Mutating an antibody Fv against ribosomal protein bS16

Target, small ribosomal subunit protein bS16 from Syntrophomonas wolfei subsp. wolfei: MATRIRLRRMGAKKSPFYRLVVADSRYPRDGRFIEELGYYNPSTTPATVKIDEEKALKWLASGAKPSDTARSLLQKQGIMARFAEIRK

Starting Fv: VH: EVQLQESGPSLVKPSQTLSLTCSVTGDSVGYQHWNWIRKFPGNKLEYMGYILIKGFDYYNPSLESRISITRDTSKNQYYLQLNSVTTEDTATYFCARIDYQWTIDYWGQGTTLTVSS VL: QAVVTQESALTTSPGETVTLTCRSSTGEEIRYYKVNWVQEKPDHLFTGLIGGTDERAPGVPARFSGSLIGDKAALTITGAQTEDEAIYFCALRQTSPYVFGGGTKLTVL

Structure prediction before any mutation:
Amino acid sequence: MATRIRLRRMGAKKSPFYRLVVADSRYPRDGRFIEELGYYNPSTTPATVKIDEEKALKWLASGAKPSDTARSLLQKQGIMARFAEIRK
Amino acid sequence: EVQLQESGPSLVKPSQTLSLTCSVTGDSVGYQHWNWIRKFPGNKLEYMGYILIKGFDYYNPSLESRISITRDTSKNQYYLQLNSVTTEDTATYFCARIDYQWTIDYWGQGTTLTVSS
Amino acid sequence: QAVVTQESALTTSPGETVTLTCRSSTGEEIRYYKVNWVQEKPDHLFTGLIGGTDERAPGVPARFSGSLIGDKAALTITGAQTEDEAIYFCALRQTSPYVFGGGTKLTVL
Repeated sequence: MATRIRLRRMGAKKSPFYRLVVADSRYPRDGRFIEELGYYNPSTTPATVKIDEEKALKWLASGAKPSDTARSLLQKQGIMARFAEIRK
Repeated sequence: EVQLQESGPSLVKPSQTLSLTCSVTGDSVGYQHWNWIRKFPGNKLEYMGYILIKGFDYYNPSLESRISITRDTSKNQYYLQLNSVTTEDTATYFCARIDYQWTIDYWGQGTTLTVSS
Repeated sequence: QAVVTQESALTTSPGETVTLTCRSSTGEEIRYYKVNWVQEKPDHLFTGLIGGTDERAPGVPARFSGSLIGDKAALTITGAQTEDEAIYFCALRQTSPYVFGGGTKLTVL
């Protein structure tokens, strides 16, 4: 099963936020996902970010592939650097 | 129709390990989220943890040092192990499914465990 | 850790609309949580009602609906029936395991 880490847009049209999720890329899209890793609201000052680092690292180690935008968020949180250290 | 049934002892002594089995029909324990939840005397529910695809497990931090959730897909069962129990672990234990839409949709009937000398 | 607060008890009558609420102690916006509502009837009979904050589980009567109202999650029963007498729990989740509220005992007289 191919898994992806994605940002999913949530909230109202004028007040969106994002959930960071793990989803199966092989099944038809129907709004479901496997796991939630956190959320991100870029519209607050400072931006609101909450990510479960241990969960994110477990999914990355299993081969889950982050999208470019998810990777950027994980990098800003230091998670990608820590993942690189674990892999050595 | 998905059905879950807990089985295991009704009495365990302090310091021992509690082991419970959830037998599942109508779905595969290899998919979805398979959970353990307990209800204490006084109507307090506590979420204990889950197991899902690829054998990923996740536990309530309050239990992390004592809890293990495992599964056997060939028997379509999943298991709770709780080490070093005390009288505070006396509760009714439920297995439950969380679907990919994040609904706690199917519950077992519960099994009551007493921890006593 | 989050404390999830619910009304301890509510009384309604058949045909009336009743709203149960659920809030977190953390100060985070309620919309960041995923909210579940479950019903407990006598002898530990649990049934999932609402997941994902507002999605009814299959087979759940349309009179049950989930929503967000201000800083709270809400379960609304539109046209309560006598068989709706039960204990209702909410559970909140974001990145960590679900935290259950203390439950609301709904009486339908």

The site spanned two helix-borne lysines, K55 and K58, their neighbours W59 and S62, a stretch from R32 to N41, and nearby F17, R19 and K50. Heavy CDR-H2 covered W59, CDR-H3 lay along R32 to E35, and the light chain reached F17, Y39 and K50.

Fv residues are marked heavy or light and numbered sequentially along each chain; unmarked residues are the target's. All structures and changes in binding were computed, and none was measured.

1. Heavy L52F/K54F sharply decreased predicted affinity. Heavy L52 had rested against W59, and heavy K54 had hydrogen-bonded to the S62 backbone. The variant could not be placed reliably on the target, so no new contacts could explain the loss. The starting design remained the incumbent, the best so far.

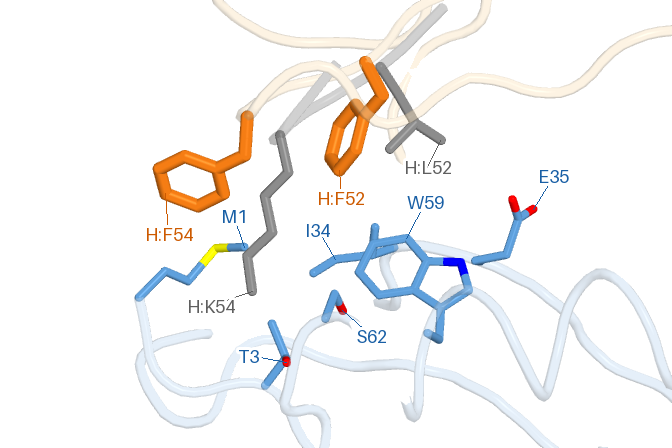
Heavy L52F/K54F near I34, W59 and S62, with old side chains gray, new ones orange and target residues blue. Only one of the repeated predictions is pictured each time, with dashes for its possible hydrogen bonds; the text goes by what most predictions agree on, which may be fewer bonds.

2. Heavy Q101D with light R31I/K34S/R93K increased predicted affinity and became the incumbent. Light I31 gave up hydrogen bonds to S15 but kept the F17 contact and a backbone bond to R19. Light S34 removed a positive charge beside R19, plausibly easing repulsion, and heavy D99 gained a salt bridge to R32. Against that, light K93 lacked the arginine's bridges to E35 and E36, and heavy D101 sat near the like-charged E36 where glutamine had touched R32. No single mutation could be credited.

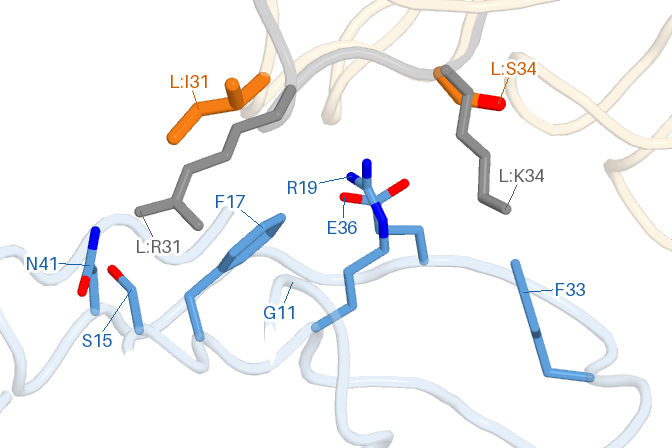
Light R31I/K34S beside S15, F17, R19 and F33.

3. Predicted affinity decreased with heavy D57Y/D99T and light Y33R/T95I. Heavy T99 lost the salt bridge to R32, while heavy Y57, like the aspartate, only grazed K58. Light R33 kept its backbone bond to R19. Light I95 added contacts with G38, K50 and I51, but this wider packing apparently did not cover the losses, which included light E28's hydrogen bond to Y39.

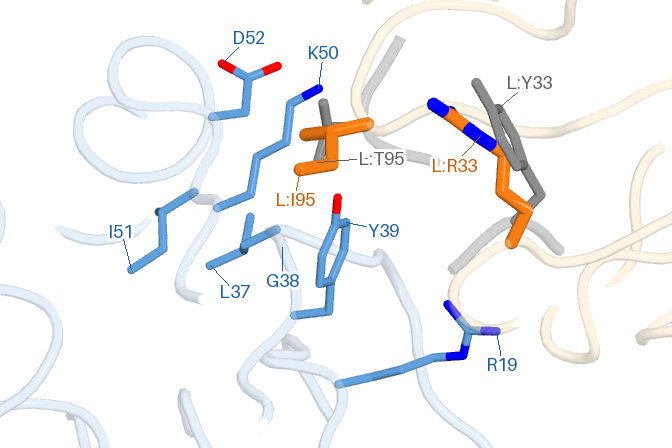
Light T95I and Y33R with R19, L37, K50 and D52.

4. Heavy I53G with light S34K brought a large decrease in predicted affinity. Glycine removed the side chain that had lain against the hydrophobic I34 and W59. Light K34 touched R19 and E36 but put a positive charge close to R8 and R19. Lost packing and repulsion were both plausible causes.

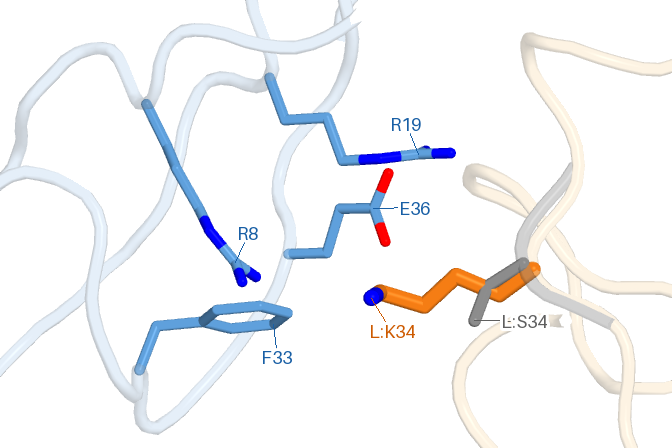
Light S34K among R8, R19, F33 and E36.

5. Heavy F56I left predicted affinity about unchanged, and the incumbent stayed. Isoleucine held the contacts with K58 and W59 but no longer reached S62, and heavy D57 regained a salt bridge to K58. An aromatic ring therefore seemed dispensable here when another hydrophobic side chain took its place.

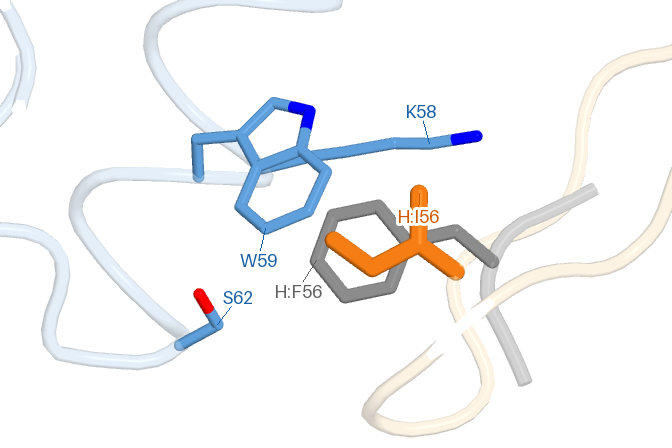
Heavy F56I against K58, W59 and S62.

6. With heavy F56Y and light S34R, predicted affinity decreased. Heavy Y56 stayed on W59 and S62 but left K58. Light R34 formed a salt bridge with E36, yet also sat near R8 and R19, whose positive charges may have offset it. Heavy I53 also lost W59, and heavy D99 its bridge to R32.

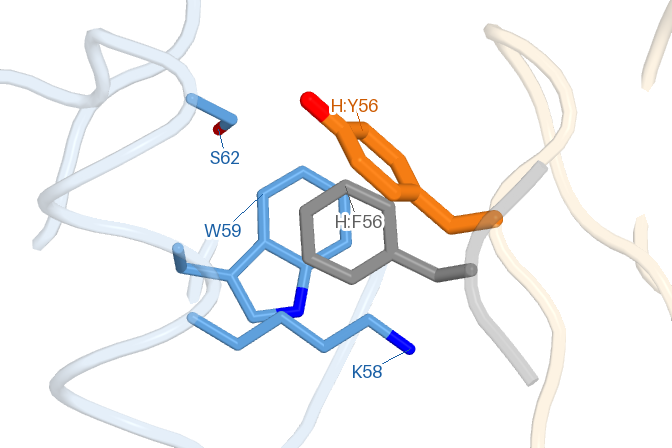
Heavy F56Y beside K58, W59 and S62.

7. Light E28L alone decreased predicted affinity. The glutamate had hydrogen-bonded to Y39 and paired with K50; leucine could do neither and merely brushed Y39. Light Q94 lost its hold on K50 too. This single mutation suggested that the carboxylate helped anchor the light chain.

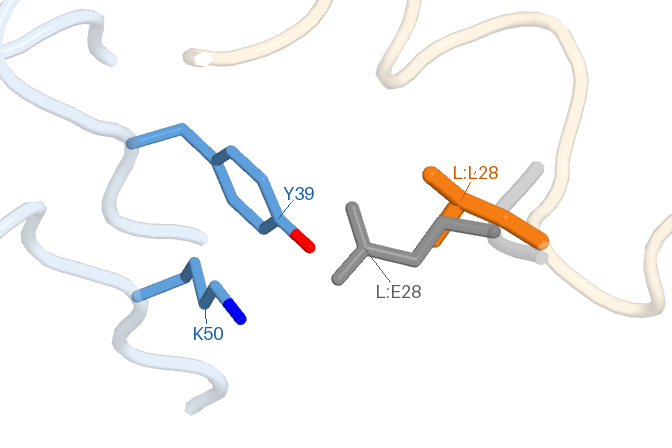
Light E28L with Y39 and K50.

8. A steep decrease in predicted affinity followed heavy Y50N/F56Y. Heavy Y50 had hydrogen-bonded to E35, and heavy F56 had covered K58, W59 and S62. Asparagine may have been too short to reach E35, but the modelled complex was too uncertain to tell.

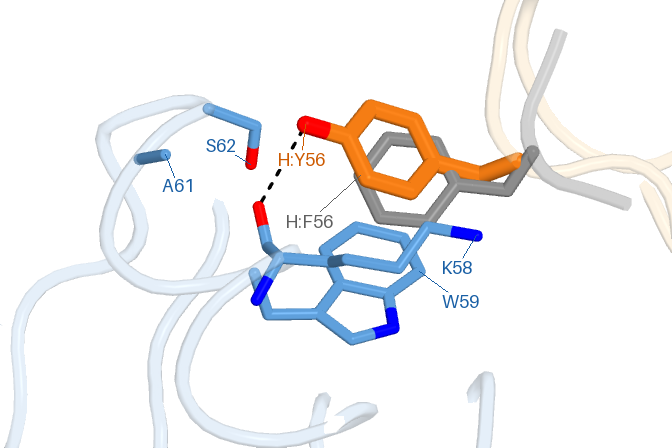
Heavy F56Y near K58, W59, A61 and S62.

9. Heavy W102Q increased predicted affinity and was carried forward. Tryptophan had leaned on R8 and F33. Glutamine let go of R8, kept the F33 contact and added a hydrogen bond to that residue's backbone, suggesting that an amide suited this stretch of main chain better than a bulky ring. Elsewhere, heavy Y50 gained a bond to K55, heavy K54 traded its S62 bond for packing against W59 and S62, and heavy D101 replaced heavy D99 as the salt-bridge partner of R32.

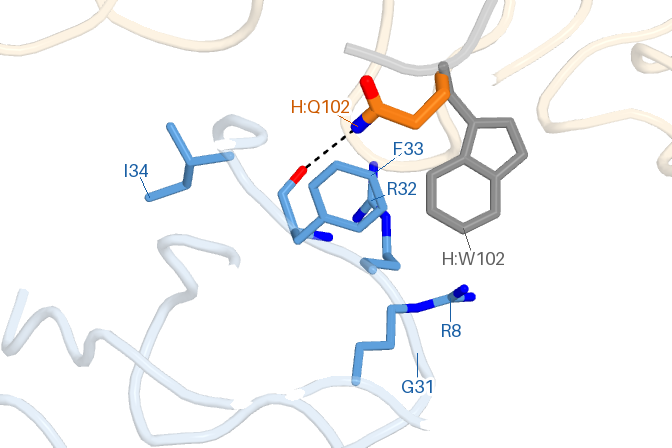
Heavy W102Q with R8, R32, F33 and I34.

10. Heavy D101L with light E28D/I31R/S34P greatly decreased predicted affinity relative to the new incumbent. Heavy L101 still touched R32 but could not pair with its charge. Light D28, one methylene shorter than glutamate, lost both Y39 and K50, implying that reach mattered as well as charge. Light R31 made only glancing contacts where isoleucine had held F17 and R19. Light P34 settled against R19 and E36, evidently without compensating.

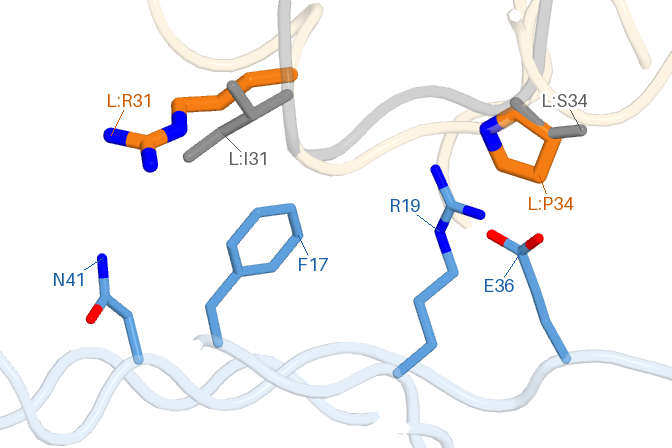
Light I31R/S34P near F17, R19, E36 and N41.

11. For heavy Y58I/Q102L, predicted affinity decreased. Heavy I58 lost the tyrosine's contact with K55. Heavy L102 remained against F33, but its nonpolar side chain could not bond to the backbone. Either loss could have been responsible, and a restored bridge from heavy D99 to R32 did not rescue the variant.

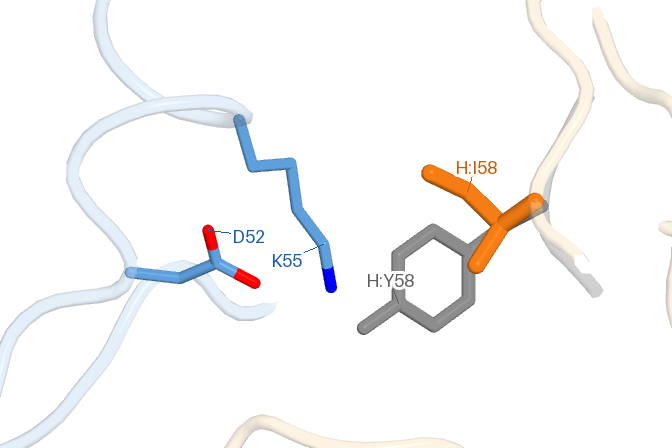
Heavy Y58I beside D52 and K55.

12. Heavy F56Y with light E28D/S34Y/Q94M decreased predicted affinity by a wide margin. Light D28 again failed to hold Y39 or K50, and heavy Y56 exchanged the K58 contact for a hydrogen bond to S62. Light Y34 reached F33, while light M94 lay against Y39 and K50 without glutamine's hydrogen bond. The lost glutamate anchor was a likely contributor, though not separable from the rest.

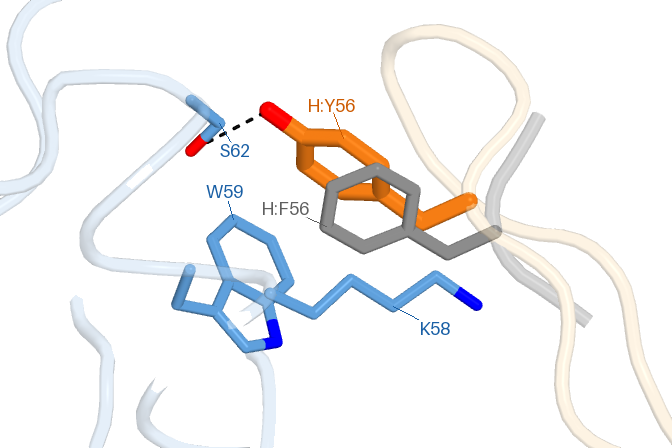
Heavy F56Y with K58, W59 and S62.

13. Predicted affinity decreased strongly with heavy Y31N/Y50V/F56Y/Y58Q. Heavy N31 lost M1, and heavy V50 lost the hydrogen bonds to E35 and K55. Heavy Q58 left K55 to bond with E35, and heavy Y56 bonded to the K58 backbone. These new polar contacts appeared to be poor substitutes for those of the three tyrosines removed.

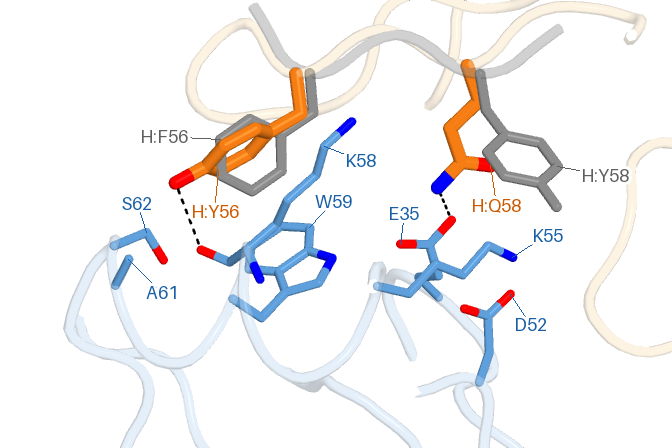
Heavy F56Y/Y58Q near E35, K55, K58 and W59.

14. Heavy L52H with light Y32W produced a large decrease in predicted affinity. Heavy H52 still met W59, though with a more polar side chain. Light W32 kept Y39 and N41 and reached T48, but lost the tyrosine's F17 contact, its hydrogen bond to N41 and its backbone bond to R19. The larger ring, lacking a hydroxyl, probably fitted less well, but the histidine may have shared the blame.

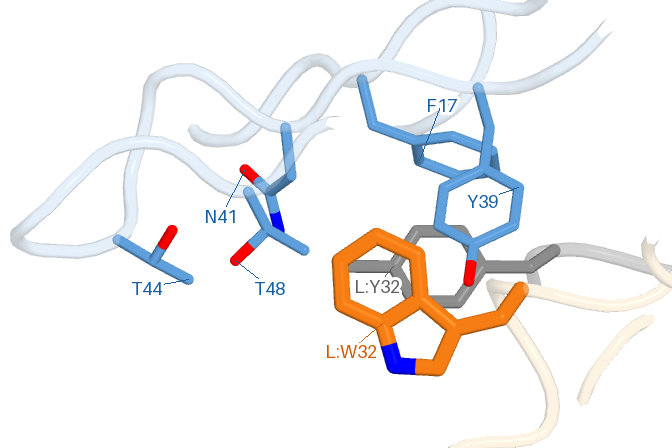
Light Y32W among F17, Y39, N41 and T48.

15. Heavy K54S with light S34I made no clear difference to predicted affinity and was not kept. Heavy S54 lost W59 and S62, while light I34 packed against F33 and E36, where serine had made little contact. A loss and a gain may have cancelled, or both may have been small.

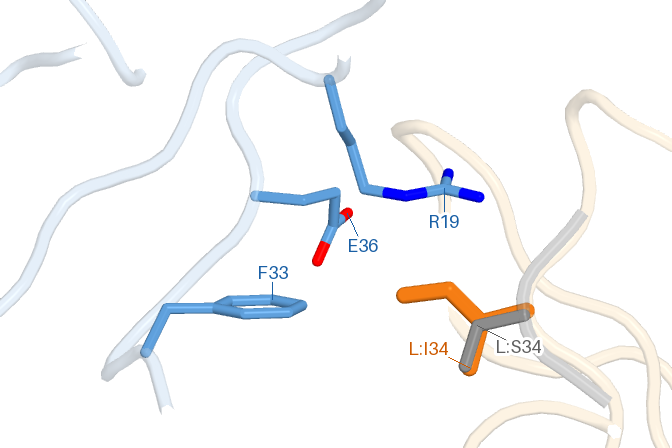
Light S34I with R19, F33 and E36.

16. Heavy K54Q with light S34G decreased predicted affinity sharply. Heavy Q54 only skimmed W59 and S62, and light G34 scarcely met R19. These local changes explained little, since the previous variant had tolerated losing the same lysine. Light E28 also lost its bonds to Y39 and K50, perhaps because glycine loosened CDR-L1.

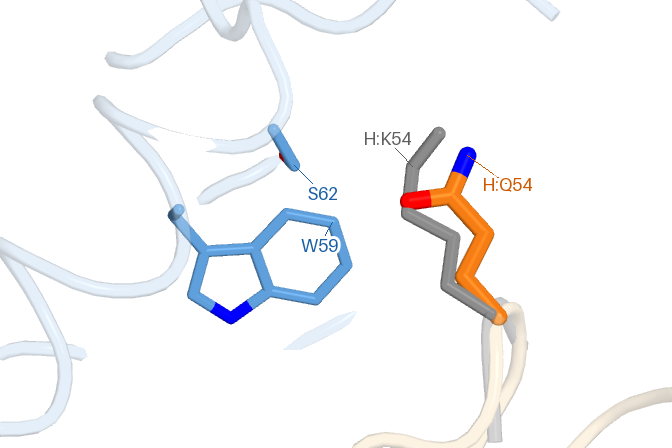
Heavy K54Q beside W59 and S62.

17. With heavy D57T and light Q94L, predicted affinity increased, making this variant the incumbent. Heavy T57 gave up a salt bridge and a backbone hydrogen bond to K58. Light L94 lost glutamine's bond to K50 but packed against both K50 and Y39, whose aliphatic stem and ring could suit a leucine. Heavy Y58 gained a hydrogen bond to W59, and light K93 a salt bridge to E35. These gains presumably outweighed the losses, though neither mutation was tried alone.

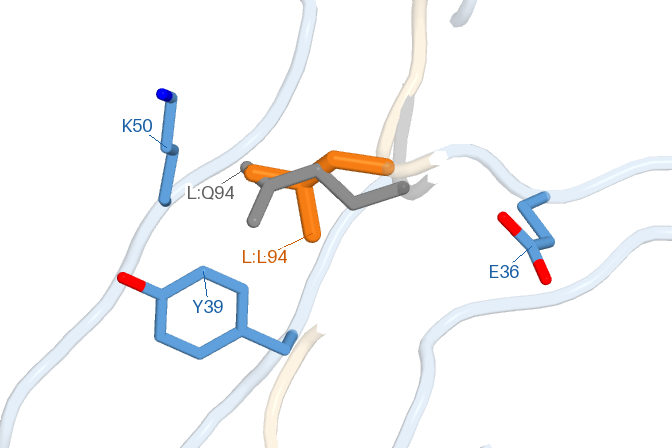
Light Q94L with E36, Y39 and K50.

Variant 17 was the best overall, with predicted affinity far above that of the start and a confidently modelled interface. It carried heavy D57T/Q101D/W102Q and light R31I/K34S/R93K/Q94L.

Final Fv: VH: EVQLQESGPSLVKPSQTLSLTCSVTGDSVGYQHWNWIRKFPGNKLEYMGYILIKGFTYYNPSLESRISITRDTSKNQYYLQLNSVTTEDTATYFCARIDYDQTIDYWGQGTTLTVSS VL: QAVVTQESALTTSPGETVTLTCRSSTGEEIIYYSVNWVQEKPDHLFTGLIGGTDERAPGVPARFSGSLIGDKAALTITGAQTEDEAIYFCALKLTSPYVFGGGTKLTVL

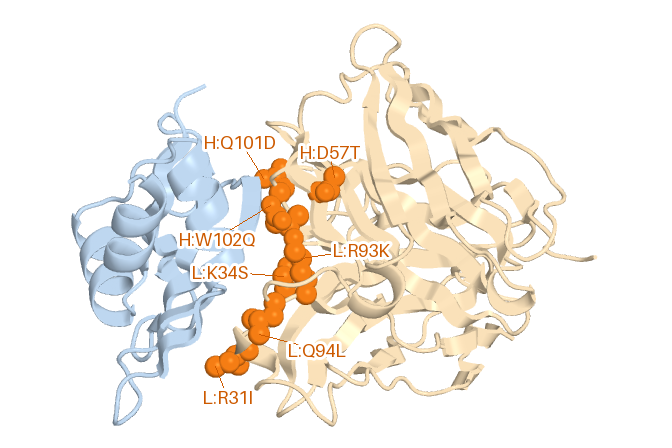
The final complex, with the target pale blue, the Fv pale orange and side chains that differ from the start as orange spheres.

On the heavy chain, the predictions favored hydrophobic cover for W59 and I34, supplied by heavy L52, I53 and F56, with isoleucine tolerated at heavy 56. Tyrosines at heavy 50 and 58 reached E35, K55 and W59. Along R32 to I34, the favored design used heavy Y100 for packing, heavy D101 for a salt bridge, and heavy H33 and Q102 for hydrogen bonds to the target backbone. Glutamine at heavy 102 was the only gain traced to a single mutation.

On the light chain, they favored a full-length glutamate at light 28 for Y39 and K50, tyrosine at light 32 among F17, Y39 and N41, and aliphatic residues at light 31 and 94. Serine or isoleucine was acceptable at light 34.

The predictions argued against replacing light E28, putting a positive charge at light 34 beside R8 and R19, and introducing glycine at heavy 53 or light 34. Every variant with heavy F56Y also had decreased predicted affinity. Apart from light E28L, these warnings came from combined mutations and were correspondingly less certain.